User: Here is the target, a Microbacterium TfoX N-terminal domain-containing protein: MAESGLEEKRMFGTRAFLLNGRILVGTRKAGVLLVRVSEERGTELLTEPGVSVAVMGKKSMGASWLDIDPAVIEADEELMFWVDAARESAAD

And here is the starting antibody Fv: VH: EVHLQQSGPELVKPGASVKMSCKTSGYTSTDYPMHWMKQSHGKSLEWIGGIVPVLELVTYNQKFKVRATLTVGRSSSTAYMDLRSLTSEDSAVYYCVREEEKGIDAADVWGAGTTVTVSS VL: DIVLTQSPGSLTVSLGQRATISCRASESLIYSGRNYLHWYQQKPGQSPKLLIYRASNLAFGIPARFNGSGSGTDFALTINPVEADDVATYFCQQNKNGPLTFGGGTKLEIK

Folding the sequences together gives this model.
């Protein structure tokens, strides 16, 4: 199932990718990339280097909320992998 | 029916601090920028700063950076602004506002404002 | 910081006439093909209300007699015809770059 409608915007000087007003991919403090996916997809992706469950304050957010270390995102190709993962999960 | 409910008026002395609140309802507030604006009587508006809750991203107008702190309580859907070291020039109405992100890209919903009066 | 210069500071018109308010930005407000310039109406004792977003788009529930125009650095809000309910102060605002900034305002009165 093809999905479009993901919109790239700048938010406070950082890139963010939104679907219908929801932030699916965004840059947090220190360049960490926040990626929202299905819980099933997140569980699979947590085995990848530089991927962890996002912690907001003291709360672990679960496998649908991934923090990606900027060290593993060296080019737009790596960024677009994560954008595509988020897009695909939202389509499901 | 998006709504921003701001805390009530504050009467404080010079040098005090005030913490005001903005409770959100009718939308998923974590994904939307929220801004705080100051309006002195008879004047235009000044942007104090903004927050994107889901990113934990906070940005301040440099003019207010040392005295203002923006936070959110995610479980309570409430944004807060703490303003410190108040002077008479801080007497103003303070608004919380939502920036809509589905295509408007502007402050489309405003709170009613919190009036702060600094008097001796 | 992006400076927004509104003119005039105040404007008095007769009912049924046209009112035009200018907003000039110190740099272009275009980002990715969109003008990040917005207009607000503030009636006495009330919060500002969004009238026009992204230069020329009418906000929900706003009458068609309000019109926004311009691009880049030069923008205008036109009210035609002016009605009694339009007595208010009007502000332009940009959110292309932080800090977000407002014009100085234009007070509209009916003579």
């Amino acid at each position: 199932m093809a999905e479009s409608g993901l919109e790239e915007k700048r938010m406070f000087g950082t890139r963010a990718f939104l679907l219908n007003g929801r932030i699916l991919v965004g840059t947090r403090k220190a360049g960490v990339l926040l990626v929202r996916v299905s819980e099933e997809r997140g569980t699979e992706l947590l085995t990848e280097p530089g991927v962890s469950v996002a912690v907001m304050g003291k709360k672990s957010m679960g496998a649908s909320w991934l923090d990606i270390d900027p060290a593993v995102i060296e080019a737009d190709e790596e960024l677009m992998f994560w954008v595509d993962a988020a897009r695909e999960s939202a389509a499901d | 029916e998006v709504h921003l409910q701001q805390s009530g008026p504050e009467l404080v002395k010079p040098g005090a601090s005030v913490k005001m609140s903005c409770k959100t309802s009718g939308y998923t507030s974590t994904d939307y920028p929220m801004h705080w604006m100051k309006q002195s009587h008879g004047k235009s508006l000044e942007w104090i700063g903004g927050i994107v809750p889901v990113l934990e991203l906070v940005t301040y107008n440099q003019k207010f950076k040392v005295r203002a702190t923006l936070t959110v309580g995610r479980s309570s859907s409430t944004a807060y602004m703490d303003l410190r070291s108040l002077t008479s020039e801080d007497s103003a109405v303070y608004y919380c506002v939502r920036e809509e992100e589905k295509g408007i890209d502007a402050a489309d919903v405003w709170g009613a404002g919190t009036t702060v009066t600094v008097s001796s | 910081d992006i400076v927004l210069t509104q003119s005039p500071g105040s404007l008095t018109v007769s009912l049924g006439q046209r009112a035009t308010i200018s907003c000039r930005a110190s740099e272009s407000l275009i980002y990715s093909g969109r003008n990040y310039l917005h207009w607000y109406q503030q009636k006495p004792g009330q919060s500002p209300k969004l009238l026009i977003y992204r230069a020329s788009n009418l906000a929900f529930g706003i009458p068609a007699r309000f019109n926004g125009s311009g691009s880049g650095t030069d923008f205008a809000l036109t009210i035609n015809p002016v009605e009694a309910d339009d007595v208010a102060t009007y502000f332009c605002q940009q959110n292309k770059n932080g800090p977000l900034t407002f014009g100085g305002g234009t007070k509209l009165e009916i003579k």

Where do they meet?

Reply: Mostly on the target's strands and the loop carrying Phe12. Heavy-chain loops cover Met11, Phe12 and Ile23, while salt bridges reach Glu7, Lys9, Arg28 and Arg36. H: and L: mark the binder's heavy and light chains, each numbered sequentially; unprefixed residues are the target's. Every structure and effect on binding here comes from computation, not experiment.

User: Does L:R34Y bring about stronger binding than the start?

Reply: No, predicted binding weakens. L:Arg34 forms a salt bridge with Glu7, whereas tyrosine finds no lasting partner. H:Glu101 gains a backbone hydrogen bond to Lys9, apparently too little compensation.

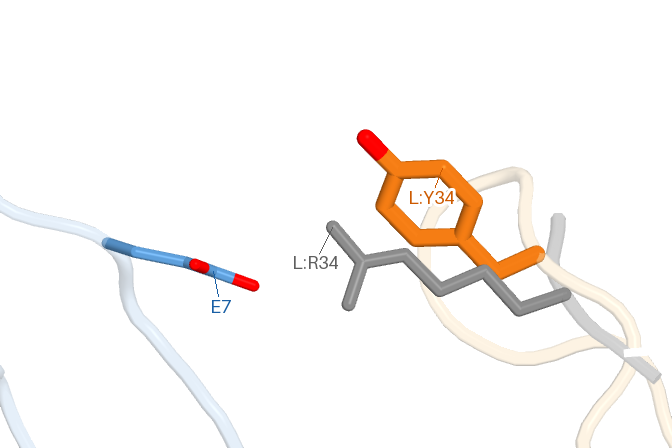
L:R34Y beside Glu7, with the old side chain gray, the new one orange and target residues blue. Throughout, dashed lines are the polar contacts of just the one model drawn; some don't hold up in repeat predictions, and the text doesn't count them.

User: Would H:G50P, H:V54I and H:L55I leave it binding any differently?

Reply: Yes, far more weakly in the prediction. H:Gly50 grazes Phe12, H:Val54 rests on Ile23, Met56 and Trp65, and H:Leu55 lies against Ile23, Gly26, Arg28 and Leu34. The variant cannot be placed reliably, and no single swap can be blamed.

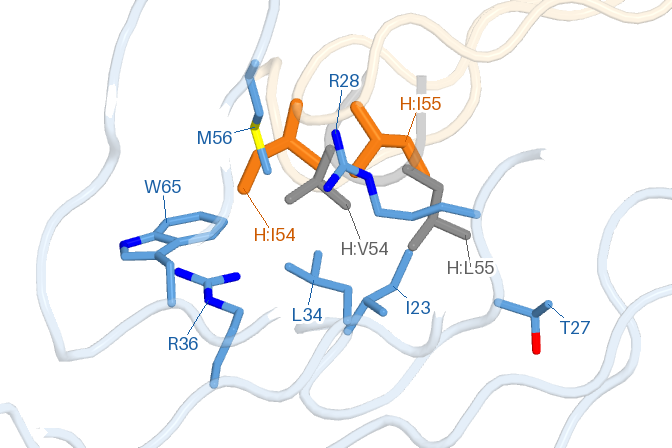
H:L55I and H:V54I near Ile23, Leu34 and Trp65, overlaid on the earlier pose.

User: Does H:G50S alone tend to improve or spoil binding?

Reply: It spoils predicted binding badly, leaving the complex uncertain. Glycine's light contact with Phe12 may conceal a tight spot with no room for a side chain.

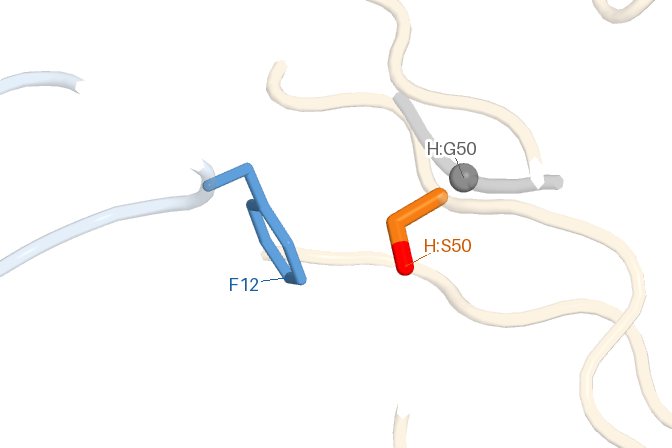
H:G50S beside Phe12.

User: Is the variant with H:V52I, H:E101I and L:N97H worse than the running best?

Reply: No, it's predicted to be better, and becomes the running best. The longer H:Ile52 adds Met11 to valine's Phe12 contact, and H:Pro33 also reaches Phe12. H:Ile101 gives up glutamate's Lys9 salt bridge and Met11 contact, but keeps Leu18 and hydrogen-bonds to Lys9 through its backbone. Position L:97 has no steady contact either way. Better hydrophobic packing is plausible, though the swaps aren't separated.

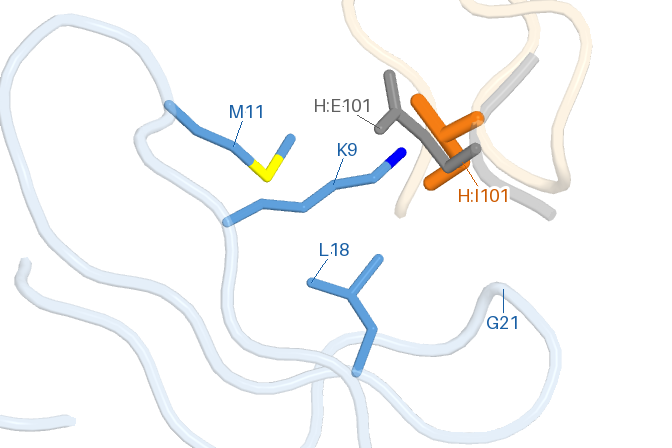
H:E101I among Lys9, Met11, Leu18 and Gly21.

User: Can H:D31N, H:P33F and H:T59Y be regarded as beneficial?

Reply: No, they are predicted to be highly detrimental, with no dependable pose. H:Asp31 lies against Arg22, hydrogen-bonds to Ile23's backbone and pairs with Arg36; asparagine lacks the charge for that pairing. The two aromatics may also crowd Phe12, which H:Pro33 and H:Thr59 already touch.

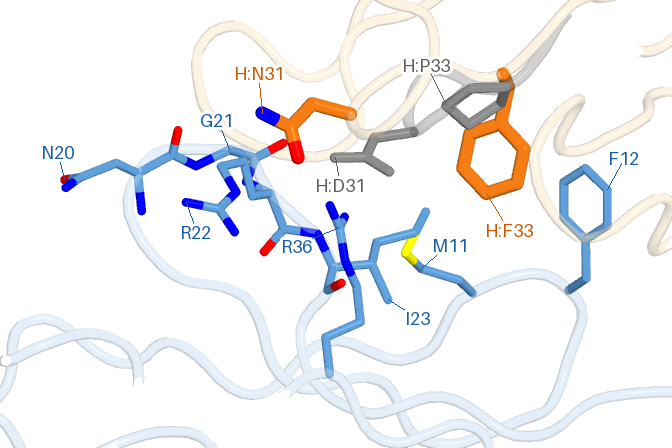
H:D31N and H:P33F near Met11, Phe12 and Arg36, overlaid on the earlier pose.

User: Does H:V58W bring stronger binding?

Reply: No, modelled binding weakens. Neither residue holds a target contact, but H:Asp31 loses its hydrogen bond to Ile23, suggesting an indirect disturbance from the bulky ring.

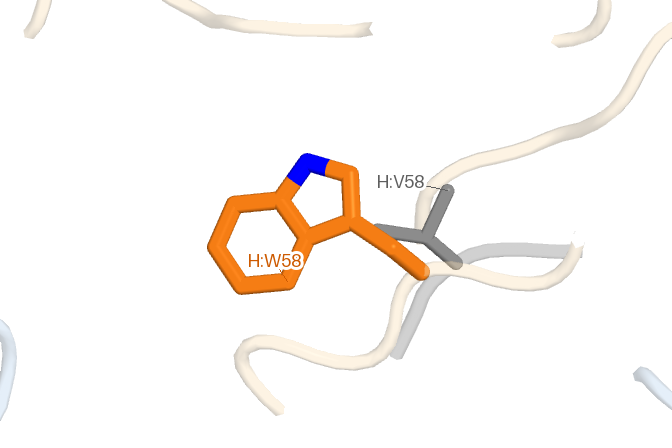
H:V58W, with no target residue close enough to draw.

User: Would H:H35Y, H:I52F and L:Y31I make any difference?

Reply: Yes, predicted binding is much weaker, and the arrangement is unresolved. H:His35 and H:Ile52 both touch Phe12, so larger rings may overfill that space. L:Tyr31, which rests on Arg10, loses its ring too and could share the blame.

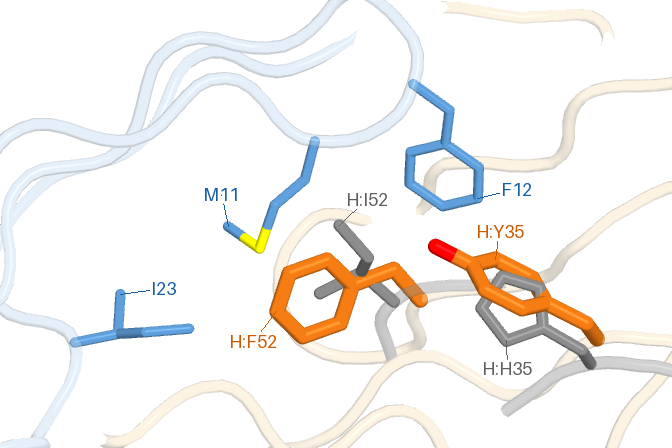
H:I52F and H:H35Y near Met11, Phe12 and Ile23.

User: Tell me whether H:I51K improves or spoils binding.

Reply: It spoils it greatly in the model. Both residues only brush Phe12, but H:Val54 and H:Leu55 leave Ile23, and H:Asp31 loses its hydrogen bond there. H:Ile101 gains Met11 and Ile23, and L:Tyr31 gains Lys9, evidently not enough. Isoleucine may support the loop's shape in a way charged lysine cannot.

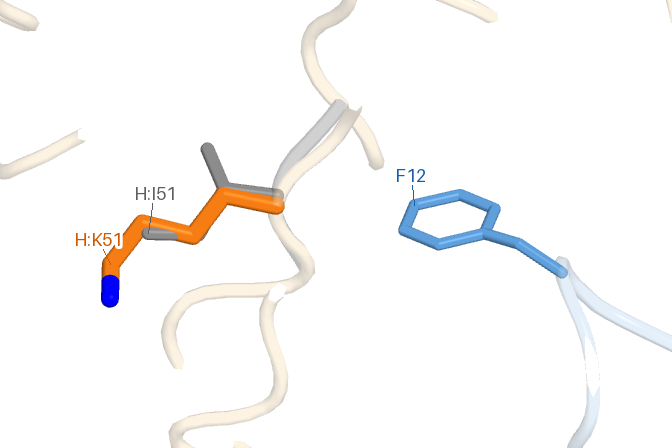
H:I51K near Phe12.

User: Is the H:D31H, H:E56L and H:D105W variant worse?

Reply: Yes, far worse by prediction, with no trustworthy placement. The replaced acids pair with Arg36, Arg28 and Lys9 respectively. Removing them together probably costs much of the charge complementarity.

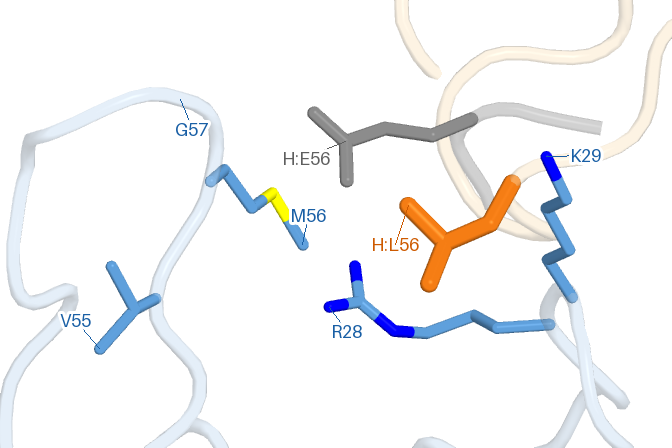
H:E56L near Arg28, Met56 and Gly57, overlaid on the earlier pose.

User: Can H:P33D be considered beneficial?

Reply: No, it is computed to be very detrimental, and no clear binding mode emerges. Proline sits against Met11 and Phe12, nonpolar neighbours that probably make a poor home for a carboxylate.

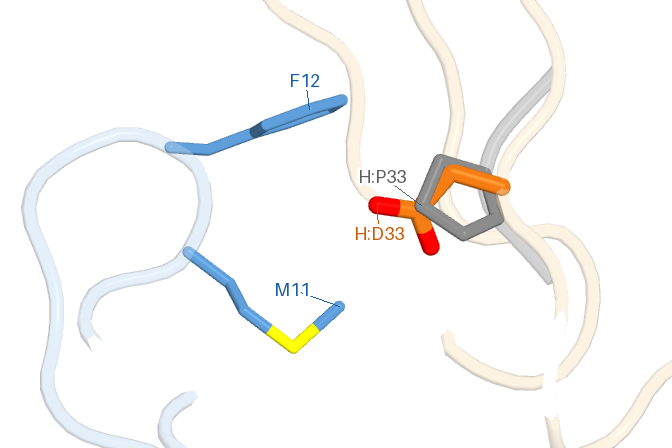
H:P33D beside Met11 and Phe12, overlaid on the earlier pose.

User: Does H:L55R strengthen binding?

Reply: No, predicted binding falls sharply and the pose becomes unreliable. Leucine fits among Ile23, Gly26, Leu34 and Arg28. Arginine likely suits that largely hydrophobic patch poorly, and brings a positive charge near Arg28.

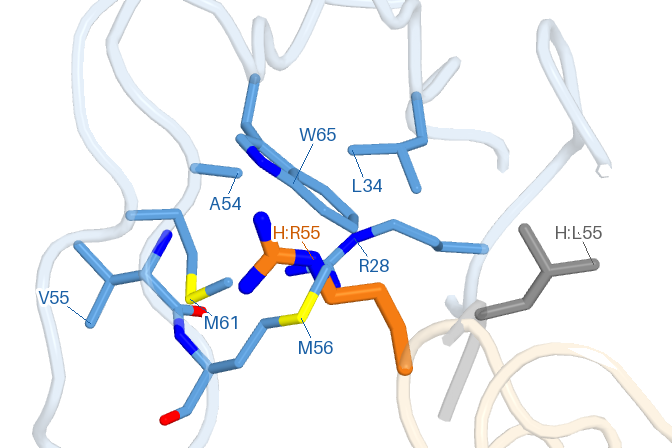
H:L55R near Arg28, Leu34 and Trp65, overlaid on the earlier pose.

User: Would H:D31P, H:G50P and H:L55F change binding?

Reply: Yes, it is expected to be far weaker, with no settled complex. The swaps remove the acid facing Arg36, enlarge leucine beside Leu34 and replace the glycine by Phe12, where serine alone is already damaging. Any could contribute.

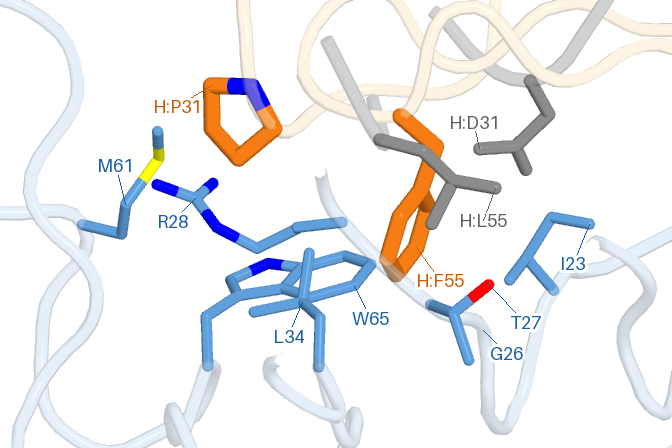
H:L55F and H:D31P with Ile23, Arg28 and Leu34.

User: Do H:D31A, H:I52S and H:V58S tend to help or harm?

Reply: They harm predicted binding severely, and the docking is uncertain. Alanine cannot pair with Arg36, and serine offers Met11 and Phe12 little nonpolar surface. H:Val58 has no steady contact to lose. Their shares are unknown.

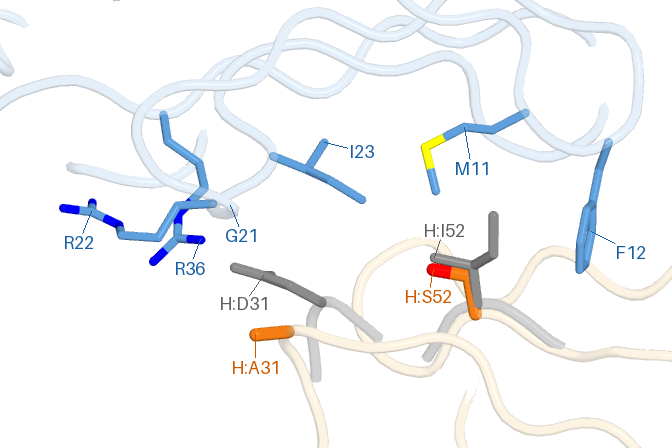
H:D31A and H:I52S near Met11, Phe12 and Arg36, overlaid on the earlier pose.

User: Is the variant with H:D31E, H:I51Y and L:Y31F worse?

Reply: Yes, it's modelled as worse. Glutamate keeps the Arg36 bridge but loses Arg22 and the Ile23 hydrogen bond, so length may matter alongside charge. H:Tyr51 still just skims Phe12, while L:Phe31 adds Glu8 and Lys9 to Arg10. H:Leu55 gains a backbone hydrogen bond to Arg28 but cedes Ile23 to H:Ile101.

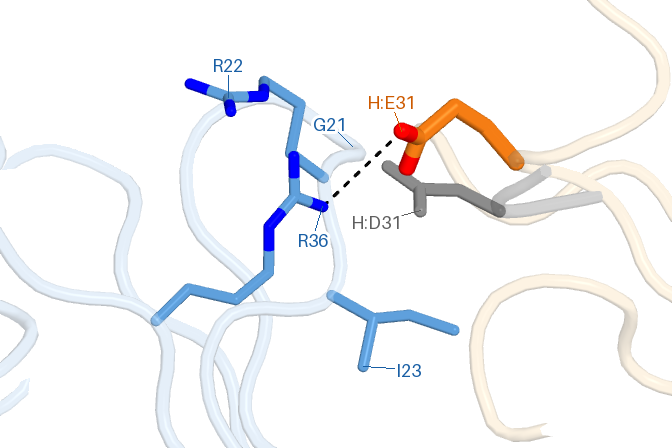
H:D31E near Arg22, Ile23 and Arg36.

User: Can H:T30D, H:E100N and L:L100F be regarded as beneficial?

Reply: Yes, they are predicted to be beneficial, and join the running best. None of these positions steadily touches the target before or after, and H:Glu56 even loses its hydrogen bond to Gly57's backbone. The contacts don't explain this gain.

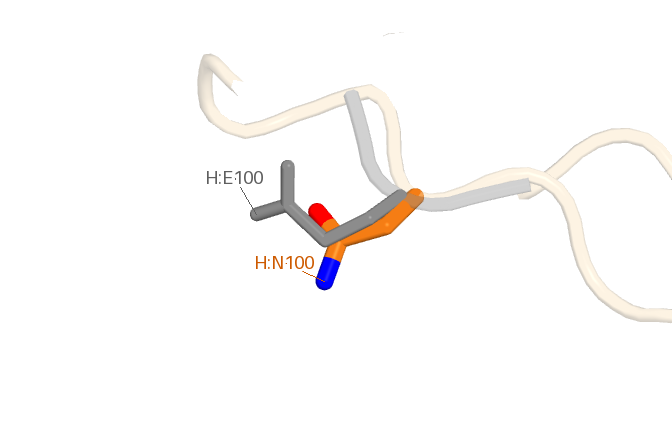
H:E100N, with no target residue near enough to draw.

User: Do H:E56R, H:L57K and H:D105S bring stronger binding?

Reply: No, computed binding weakens greatly. H:Arg56 loses the Arg28 bridge and merely grazes Met56, while H:Ser105 reduces the Lys9 bridge to a hydrogen bond. H:Lys57 keeps Phe12 and adds Thr14. The shift toward positive charge probably suits this basic surface badly.

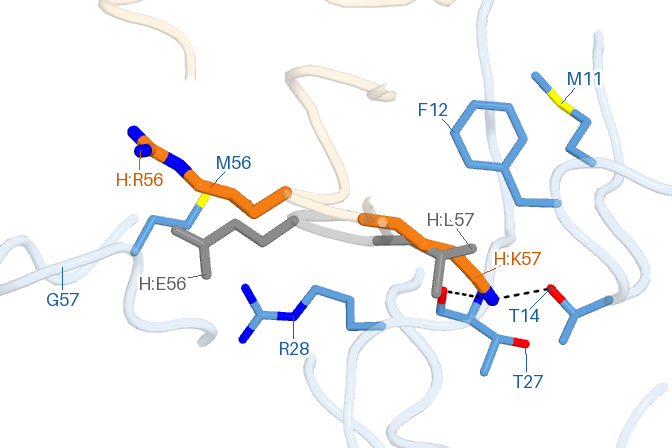
H:L57K and H:E56R near Phe12, Thr14, Arg28 and Met56.

User: Would H:I101K leave it binding any differently?

Reply: Yes, more weakly in the model. Lysine keeps Leu18 and the backbone bond to Lys9, and trades Gly21 for Met11. However, its charge now sits near Lys9, as does L:Arg34's, so repulsion is a likely cause. H:Asp31 also loses packing against Ile23, and H:Lys102 against Gly21.

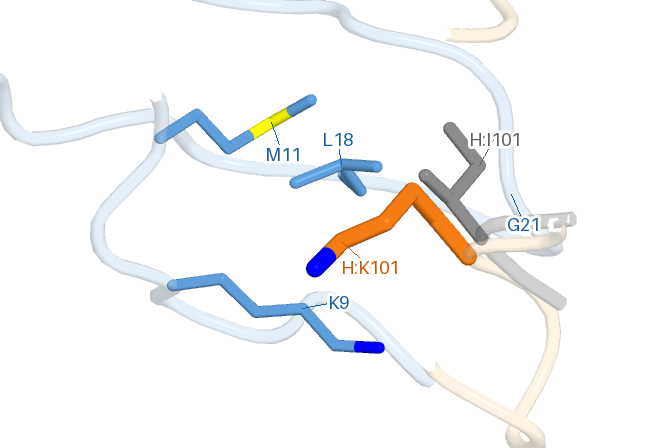
H:I101K among Lys9, Met11, Leu18 and Gly21.

User: Does L:P99V tend to improve or spoil binding?

Reply: It improves predicted binding and is kept. Proline has no steady contact, whereas valine meets Phe12, plausibly adding hydrophobic cover, although H:Pro33 lets go of that ring. H:Glu99 gains a Lys9 salt bridge and H:Glu56 regains Gly57, while H:Asp105 comes near the like-charged Glu7.

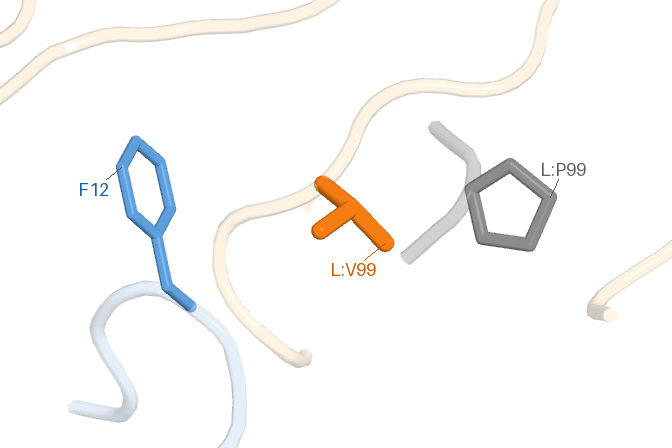
L:P99V beside Phe12, with the old binder overlaid on the new pose.

User: Which design comes out best, and what does this target want?

Reply: The best carries H:T30D, H:V52I, H:E100N, H:E101I, L:N97H, L:P99V and L:L100F. It is predicted to bind far better than the start, with a confidently modelled interface: VH: EVHLQQSGPELVKPGASVKMSCKTSGYTSDDYPMHWMKQSHGKSLEWIGGIIPVLELVTYNQKFKVRATLTVGRSSSTAYMDLRSLTSEDSAVYYCVRENIKGIDAADVWGAGTTVTVSS VL: DIVLTQSPGSLTVSLGQRATISCRASESLIYSGRNYLHWYQQKPGQSPKLLIYRASNLAFGIPARFNGSGSGTDFALTINPVEADDVATYFCQQNKHGVFTFGGGTKLEIK

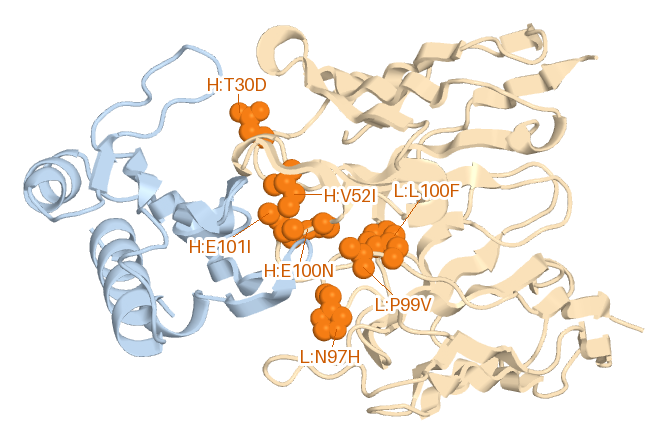
The final complex, target pale blue and binder pale orange, with side chains that differ from the start as orange spheres.

The predictions favor a snug, largely nonpolar enclosure for Met11 and Phe12, built from H:Pro33, H:His35, H:Ile52, H:Leu57, H:Thr59 and L:Val99, with the backbone of L:His97 hydrogen-bonding to Phe12 and Gly13. They favor aliphatic side chains at H:55, against Ile23 and Leu34, and at H:101, against Leu18.

Around that core, they favor opposite charges: H:Asp31 for Arg36, H:Glu56 for Arg28, H:Glu99 and H:Asp105 for Lys9, and L:Arg34 for Glu7. The evidence for H:31, H:56 and H:105 comes from rounds with combined swaps.

They argue against replacing H:Gly50, putting charge at H:33, placing positive residues at H:51, H:55 or H:101, and adding bulk at H:58. Extra aromatic rings around Phe12 also look unpromising, though they appear only alongside other swaps.